# Fitting a nanobody to an acidic site on a DUF1871 protein

How can a binder grip a surface that mixes negative charge with oily side chains? Carboxylates need water or polar partners, while hydrophobic groups favor being covered. This site on the DUF1871 domain-containing protein of Acinetobacter pragensis has both, spread over helices and adjoining loops.

Target sequence: MILKIYDPFYEASMNSEERSELFIQQIQNVLLHDWDPLNIRKNSSMQDEYDAYIVDVLDILEDENATAAEIAHCLQEIEHEFLGLKKPTDRAEKAAAKIWQHFENFIA

Starting nanobody: QVQLVESGGGLVQAGGSLRLSCAASGFTRIPRGAAWYRQAPGKEREWVAAILTKSGYTKYADSVKGRFTISRDNAKNTVYLQMNSLKPEDTAVYYCYVPSSRRYWGQGTQVTVSA

Predicted complex (target, then binder):
């Protein structure tokens, strides 16, 4: 379902490719602005650094049994195993919840 | 089949230097980056450093910051760990790690730092 906070004619005029591109941009924005475990969002040369993880999120969402918790666990594994970030935070969980909200809007 | 092969370990006196290599082959997709881990006898495996493939951004454990440098040669599909000012507590087996859909580990290379 398209939220009423958007221009209703803008959302209604989008084809499926445009809707998919918007959703991918929403994931990208969440990873960079809400997740951002390396604090790189102000570095103009690194704005696409997290784009490789969009595929990981989309792979999770292809499963009909997908959950926001699975997205959070994926982001936590990147933080802990690859990036060596050991301090507990709710960053991955908050980012996953936002991605999940975008996903629900996308499939509505 | 994916393979990660570490090399460059050995015995060195404290204050010395070693350069480790991790040669990668068999990947069907470009890895997001690479990391080094180490494991001393009787201790758990410890994250040491990481490098991101796209930007070359590097990150280090506090215990090695300023002494170790991770780098990558994309033409050779090889990741390096330059270890300077080595201390006896750096003695460990060093492992290369590549984050992918299947987490890949090398077999390890021994580094021994004598007093």
């Amino acid at each position: 379902m398209i939220l009423k906070i958007y221009d209703p004619f803008y959302e209604a005029s989008m084809n499926s490719e445009e809707r998919s591109e918007l959703f991918i941009q929403q994931i990208q924005n969440v990873l960079l602005h809400d997740w951002d475990p390396l604090n790189i969002r102000k570095n103009s040369s690194m704005q696409d650094e997290y784009d490789a993880y969009i595929v990981d999120v989309l792979d999770i969402l292809e499963d009909e049994n997908a959950t926001a918790a699975e997205i959070a666990h994926c982001l936590q594994e990147i933080e802990h195993e690859f990036l060596g970030l050991k301090k507990p935070t709710d960053r991955a969980e908050k980012a996953a919840a936002k991605i999940w909200q975008h996903f629900e809007n996308f499939i509505a | 089949q994916v393979q990660l092969v570490e090399s460059g370990g050995g015995l060195v006196q404290a204050g010395g230097s070693l350069r480790l290599s991790c040669a990668a082959s068999g990947f069907t997709r470009i890895p997001r980056g690479a990391a080094w881990y180490r494991q001393a006898p009787g201790k758990e495996r410890e994250w040491v450093a990481a490098i991101l493939t796209k930007s070359g951004y590097t990150k280090y454990a506090d215990s090695v910051k300023g002494r170790f440098t991770i780098s990558r040669d994309n033409a050779k599909n090889t990741v390096y760990l330059q270890m300077n000012s080595l201390k006896p507590e750096d003695t460990a087996v060093y492992y290369c790690y590549v984050p992918s859909s299947r987490r890949y580990w090398g077999q390890g290379t021994q580094v021994t730092v004598s007093a």

All structures and binding effects described here are computed predictions, not measurements. Residues are numbered sequentially along each chain, without an antibody numbering scheme. Each variant makes one change to the binder and is compared with the best design so far, which is replaced only when a variant improves on it.

## 1. S55I

Problem: Does S55I, in CDR2, compromise predicted recognition of the target?

Solution: Yes, severely. The serine rests against target M46 and hydrogen-bonds to target E49, including through the backbone. Isoleucine adds bulk and lacks the hydroxyl, and either may matter, but the variant cannot be placed reliably.

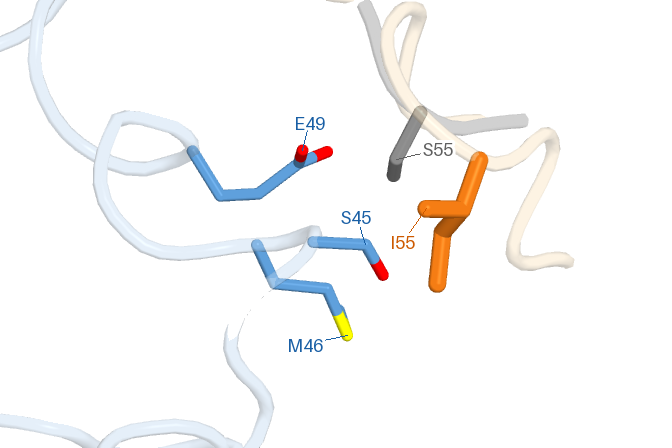
S55I near target S45, M46 and E49, with the old side chain gray, the new one orange and target residues blue. Throughout, dashed lines are the polar contacts of just the one model drawn; the discussion ignores those that don't recur across predictions.

## 2. A50G

Problem: Does modelled binding survive A50G, in CDR2, intact?

Solution: No, it weakens greatly. Alanine's methyl group lies against target F82. Glycine may leave a gap and loosen the backbone, though the resulting pose is too uncertain to tell.

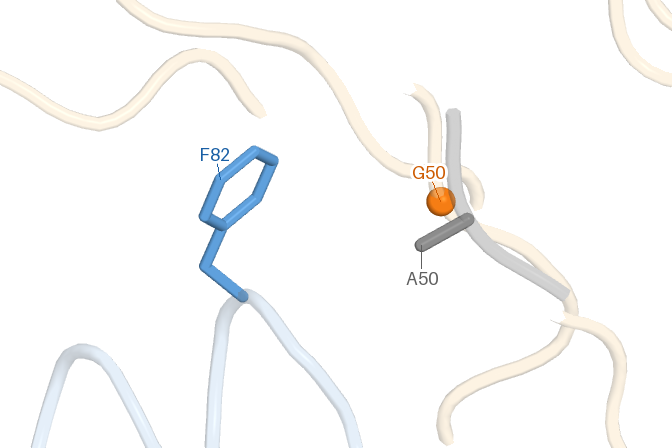
A50G beside target F82.

## 3. G33P

Problem: With G33P in CDR1, is the predicted complex more or less stable?

Solution: Less stable. Glycine only grazes target F82, whereas proline meets both F82 and Y53. Contacts also form with target I60 and E77, but binder S55 leaves target M46 and binder R103 loses its salt bridge to target E81. The rigid ring may shift the fit.

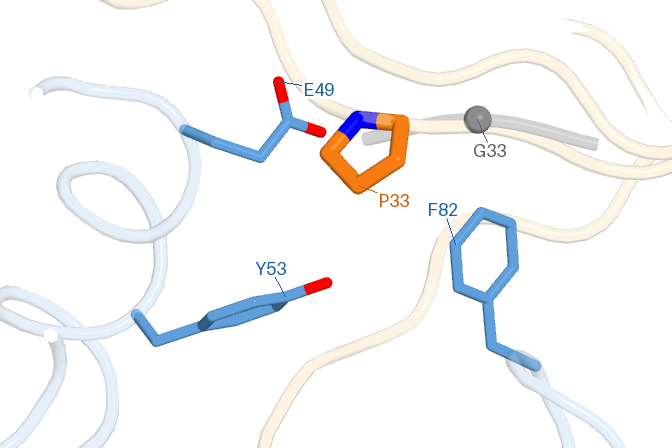
G33P with target E49, Y53 and F82.

## 4. S55D

Problem: Is the binder predicted to bind better with S55D?

Solution: No, far worse, and no dependable pose emerges. Aspartate is larger than serine and would put a negative charge beside target E49, the serine's hydrogen-bond partner. Crowding and repulsion are both plausible.

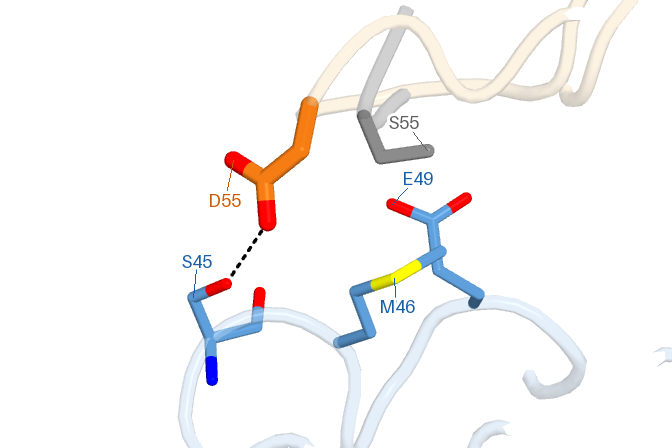
S55D near target S45, M46 and E49.

## 5. L52F

Problem: Does L52F, in CDR2, compromise recognition in the model?

Solution: Yes, badly. Leucine nestles against target E49 and F82. A rigid aromatic ring may not fit there, although the variant's placement is too doubtful to show a clash.

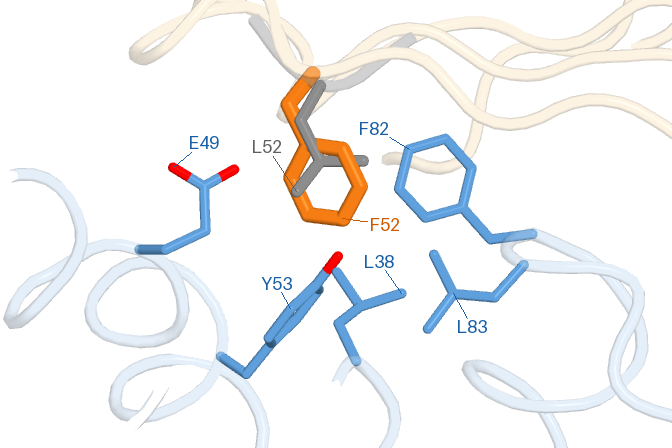
L52F among target L38, E49, Y53, F82 and L83.

## 6. L52G

Problem: Is binding expected to survive L52G intact?

Solution: Yes, about intact. Glycine hardly reaches target E49 and F82, and binder S55 loses its contacts. However, binder I30 now meets target D51 and A52, and binder T53 makes a backbone hydrogen bond to E49, which may compensate. With no clear gain, leucine stays.

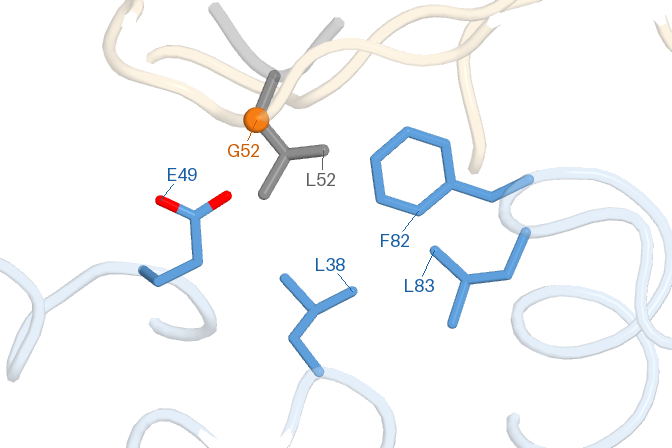
L52G among target L38, E49, F82 and L83.

## 7. L52I

Problem: Would L52I make the computed complex more or less stable?

Solution: Less stable. Isoleucine still touches target E49 and F82, but binder S55 loses its backbone hydrogen bond to E49, and binder Y97 its hydrogen bond to target E81. Branching close to the backbone may nudge the interface out of alignment.

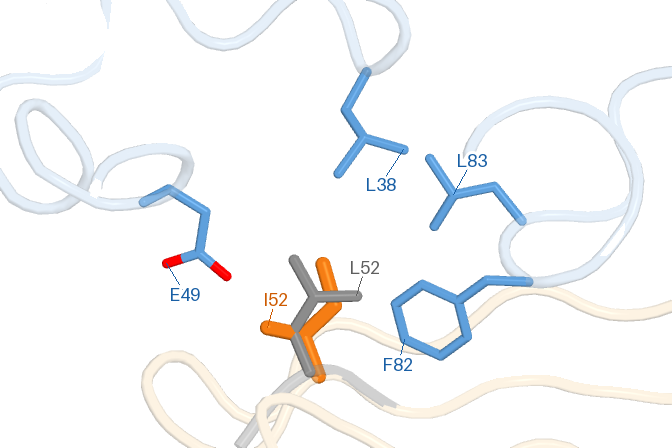
L52I among target L38, E49, F82 and L83.

## 8. P99D

Problem: Does the model favor binding with P99D, in CDR3?

Solution: Yes, by a large margin. Aspartate keeps proline's contact with target F82 and adds a hydrogen bond to target Y53, although binder Y97 loses its bond to target E81. A carboxylate suits a tyrosine hydroxyl, which probably explains its success on an acidic surface; removing proline's constraint may also help. The change is kept.

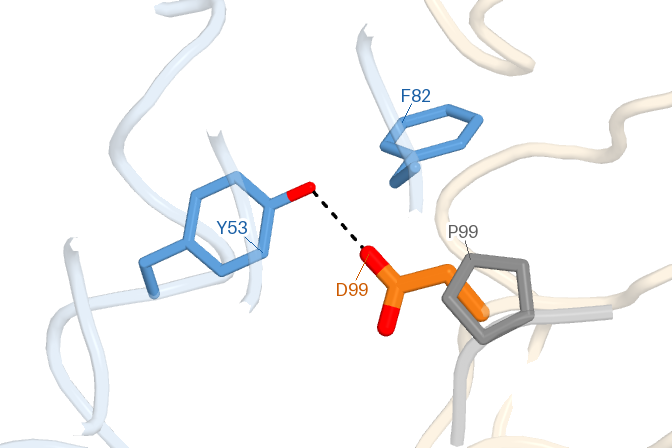
P99D beside target Y53 and F82.

## 9. K59R

Problem: Does K59R, in CDR2, compromise predicted recognition?

Solution: No, recognition improves. Lysine only brushes target L38 and the L83–L85 stretch. Arginine hydrogen-bonds to the L83 backbone and lies against L85, probably helped by its longer reach and flat, donor-rich tip. The best design so far now carries P99D and K59R.

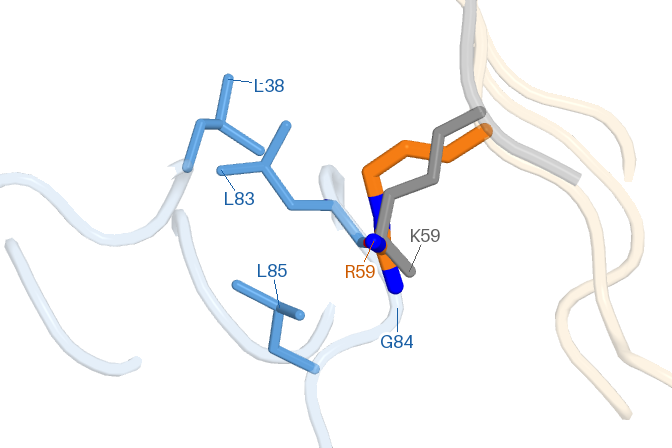
K59R near target L38, L83, G84 and L85.

## 10. R59G

Problem: Does computed binding come through R59G intact?

Solution: No, it falls sharply. Glycine makes no lasting contact, giving up both the hydrogen bond to target L83 and the contact with L85. This suggests that arginine's reach matters.

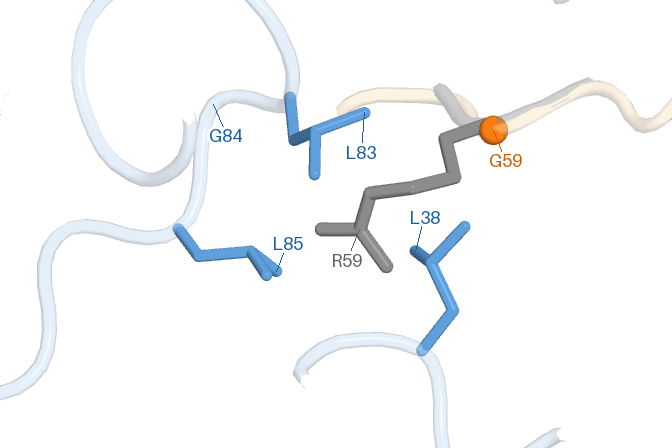
R59G near target L38, L83, G84 and L85.

## 11. R103I

Problem: If R103I went into CDR3, would the modelled complex be more or less stable?

Solution: Less stable. Arginine forms salt bridges with target E77 and E81. Isoleucine, shorter and uncharged, offers these glutamates no partner and makes no consistent contact.

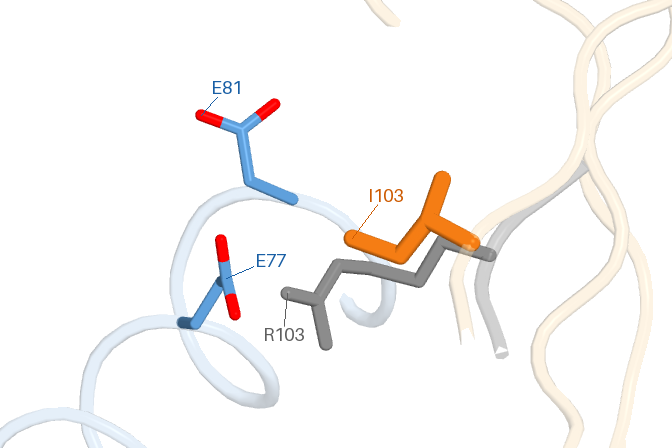
R103I beside target E77 and E81.

## 12. R103K

Problem: Is binding predicted to be better with R103K?

Solution: No, about the same. Lysine gives up arginine's close packing against target E77 but preserves the salt bridges to E77 and E81. Positive charge seems to be the main requirement. Arginine stays.

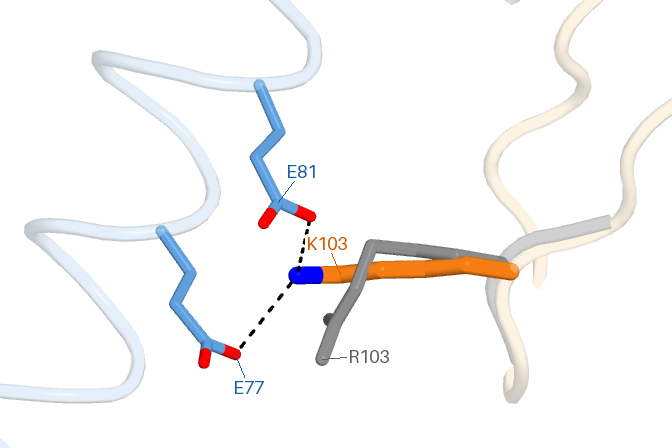
R103K beside target E77 and E81.

## 13. A35H

Problem: Is A35H, in CDR1, expected to compromise recognition?

Solution: Yes, heavily. In the best design so far, alanine lightly touches target F82. Histidine's ring may need more room than is available, but the variant has no trustworthy pose to confirm this.

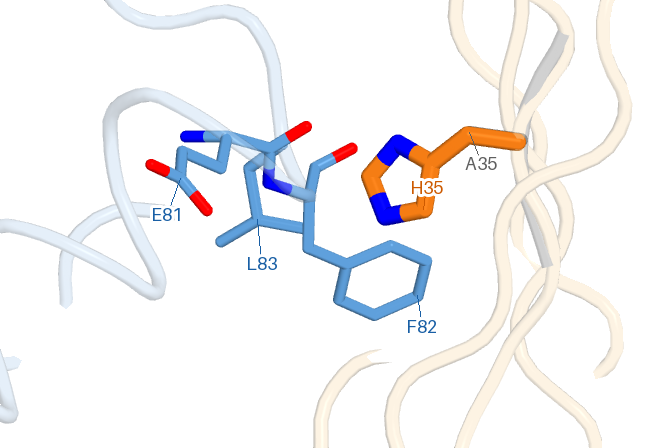
A35H, laid onto the earlier design's pose, with target E81, F82 and L83.

## 14. S55R

Problem: Does predicted binding survive S55R intact?

Solution: No, it weakens greatly. Arginine keeps the contact with target M46, hydrogen-bonds to the target S45 backbone, and forms salt bridges with target D48 and E49. These attractive contacts do not explain the loss. Hydrophobic, acidic and basic replacements all fare poorly here, hinting that serine's small size matters.

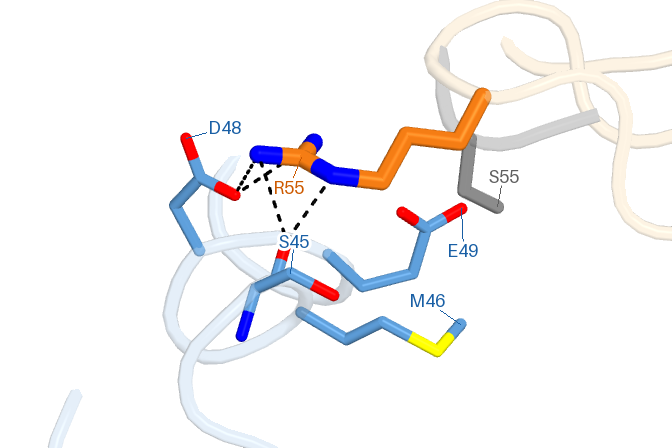
S55R with target S45, M46, D48 and E49.

## 15. R103E

Problem: Does R103E leave the predicted complex more or less stable?

Solution: Less stable. The salt bridges to target E77 and E81 disappear, and the new glutamate stays out of regular contact, as expected between like charges. Hydrogen bonds gained from binder Y37 to E81 and binder S55 to target E49 apparently cannot compensate.

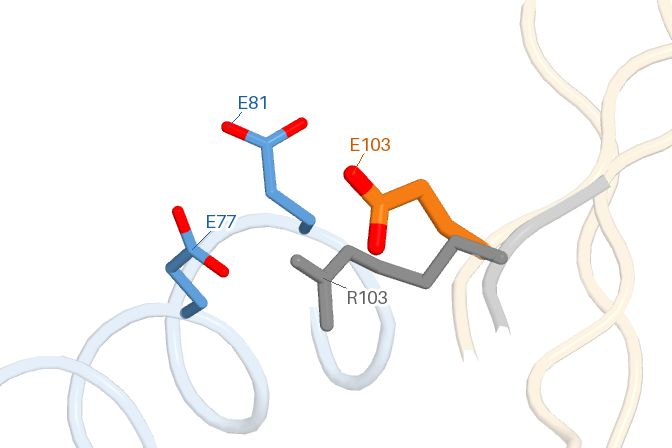
R103E beside target E77 and E81.

## 16. Y97S

Problem: Does the binder bind better in the model with Y97S, in CDR3?

Solution: No, far worse. Tyrosine covers target E81 and F82, while serine holds neither. Binder D99 also loses its hydrogen bond to target Y53, and binder R103 its salt bridge to target E77, despite gains at binder A35, S55 and R103. The position seems to need bulk more than a hydroxyl.

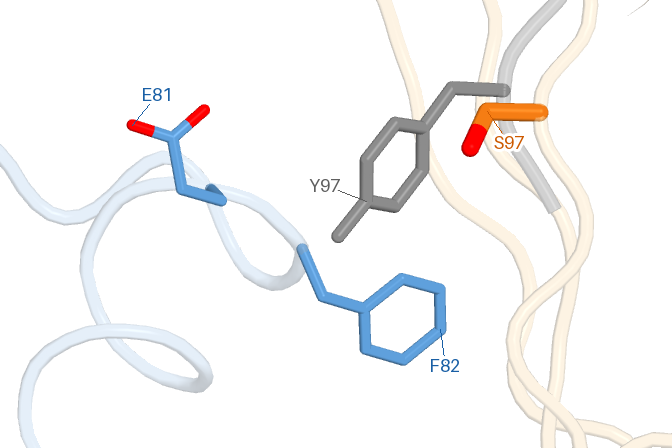
Y97S beside target E81 and F82.

## 17. R32I

Problem: Does R32I, in CDR1, compromise computed recognition?

Solution: Yes, severely. Isoleucine still touches target A52 and Y53 but cannot reproduce arginine's salt bridge to D56 or its hydrogen bond to the A52 backbone. Binder D99 loses its bond to Y53 too, while binder R29 gains a contact with target V55. Hydrophobic contact alone appears insufficient here.

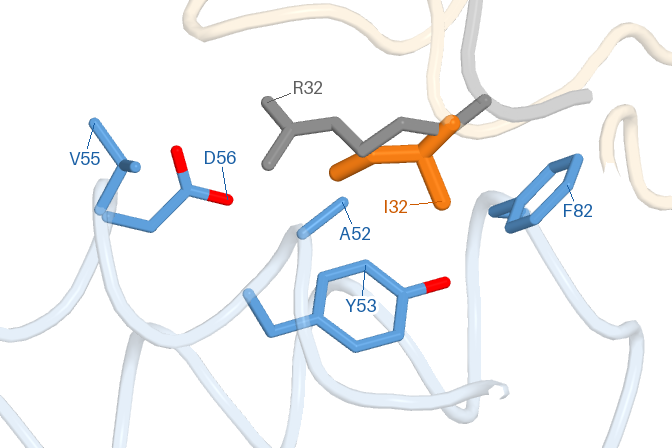
R32I among target A52, Y53, V55, D56 and F82.

## 18. L52Y

Problem: Does modelled binding withstand L52Y?

Solution: No, it drops steeply, and the pose is unreliable. As with phenylalanine, the ring may be too large for leucine's place against target E49 and F82. Since glycine is tolerated and isoleucine is not, avoiding an awkward shape seems more important than filling the space.

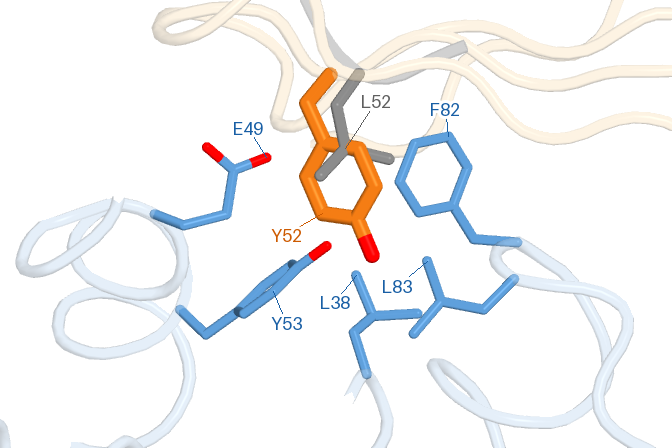
L52Y among target L38, E49, Y53, F82 and L83.

## 19. Y97L

Problem: With Y97L, is the complex expected to be more or less stable?

Solution: More stable. Leucine preserves the contacts with target E81 and F82, and tyrosine's hydrogen bond to E81 is already absent. Elsewhere, binder R29 meets target V55 and forms salt bridges with D56 and D59. A more compact hydrophobic side chain may let the binder settle differently. The change is kept.

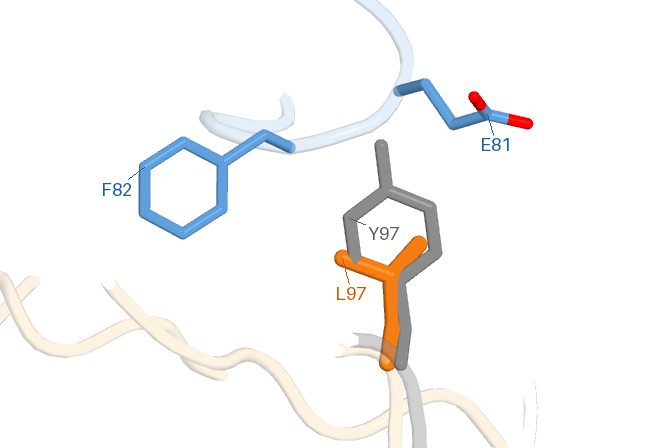
Y97L beside target E81 and F82.

## The resulting design

The best design overall combines K59R, Y97L and P99D. It is predicted to bind far better than the starting nanobody, with a confidently modelled interface.

Final sequence: QVQLVESGGGLVQAGGSLRLSCAASGFTRIPRGAAWYRQAPGKEREWVAAILTKSGYTRYADSVKGRFTISRDNAKNTVYLQMNSLKPEDTAVYYCLVDSSRRYWGQGTQVTVSA

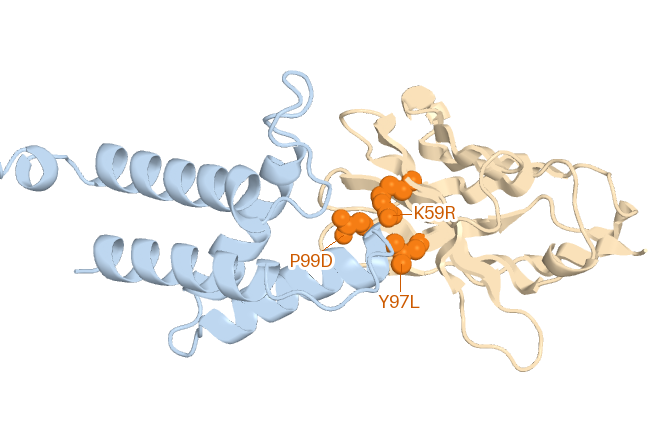
The whole final complex, with the target pale blue, the binder pale orange and side chains that differ from the start as orange spheres.

## What does this target want from a binder?

The predictions favor a close fit around target F82: alanines at binder positions 35 and 50, leucine at 52 (glycine is tolerated), leucine at 97, and aspartate at 99 to reach target Y53. Binder framework residues Y37 and W47 hydrogen-bond to the target backbone at E81 and F82, though neither is varied here.

Around this core, they favor well-placed positive charge. Binder R32 pairs with target D56, arginine or lysine at 103 pairs with target E77 and E81, and binder R59 holds the target L83 backbone. Binder R29 and K54 add untested salt bridges. Position 55 favors its small serine beside target E49.

They disfavor larger side chains at binder positions 35 and 55, aromatic rings or isoleucine at 52, proline at 33, cutting 50, 59 or 97 down to a tiny residue, and losing the charge at 32 or 103. Even on this acidic surface, extra salt bridges do not guarantee better predicted binding.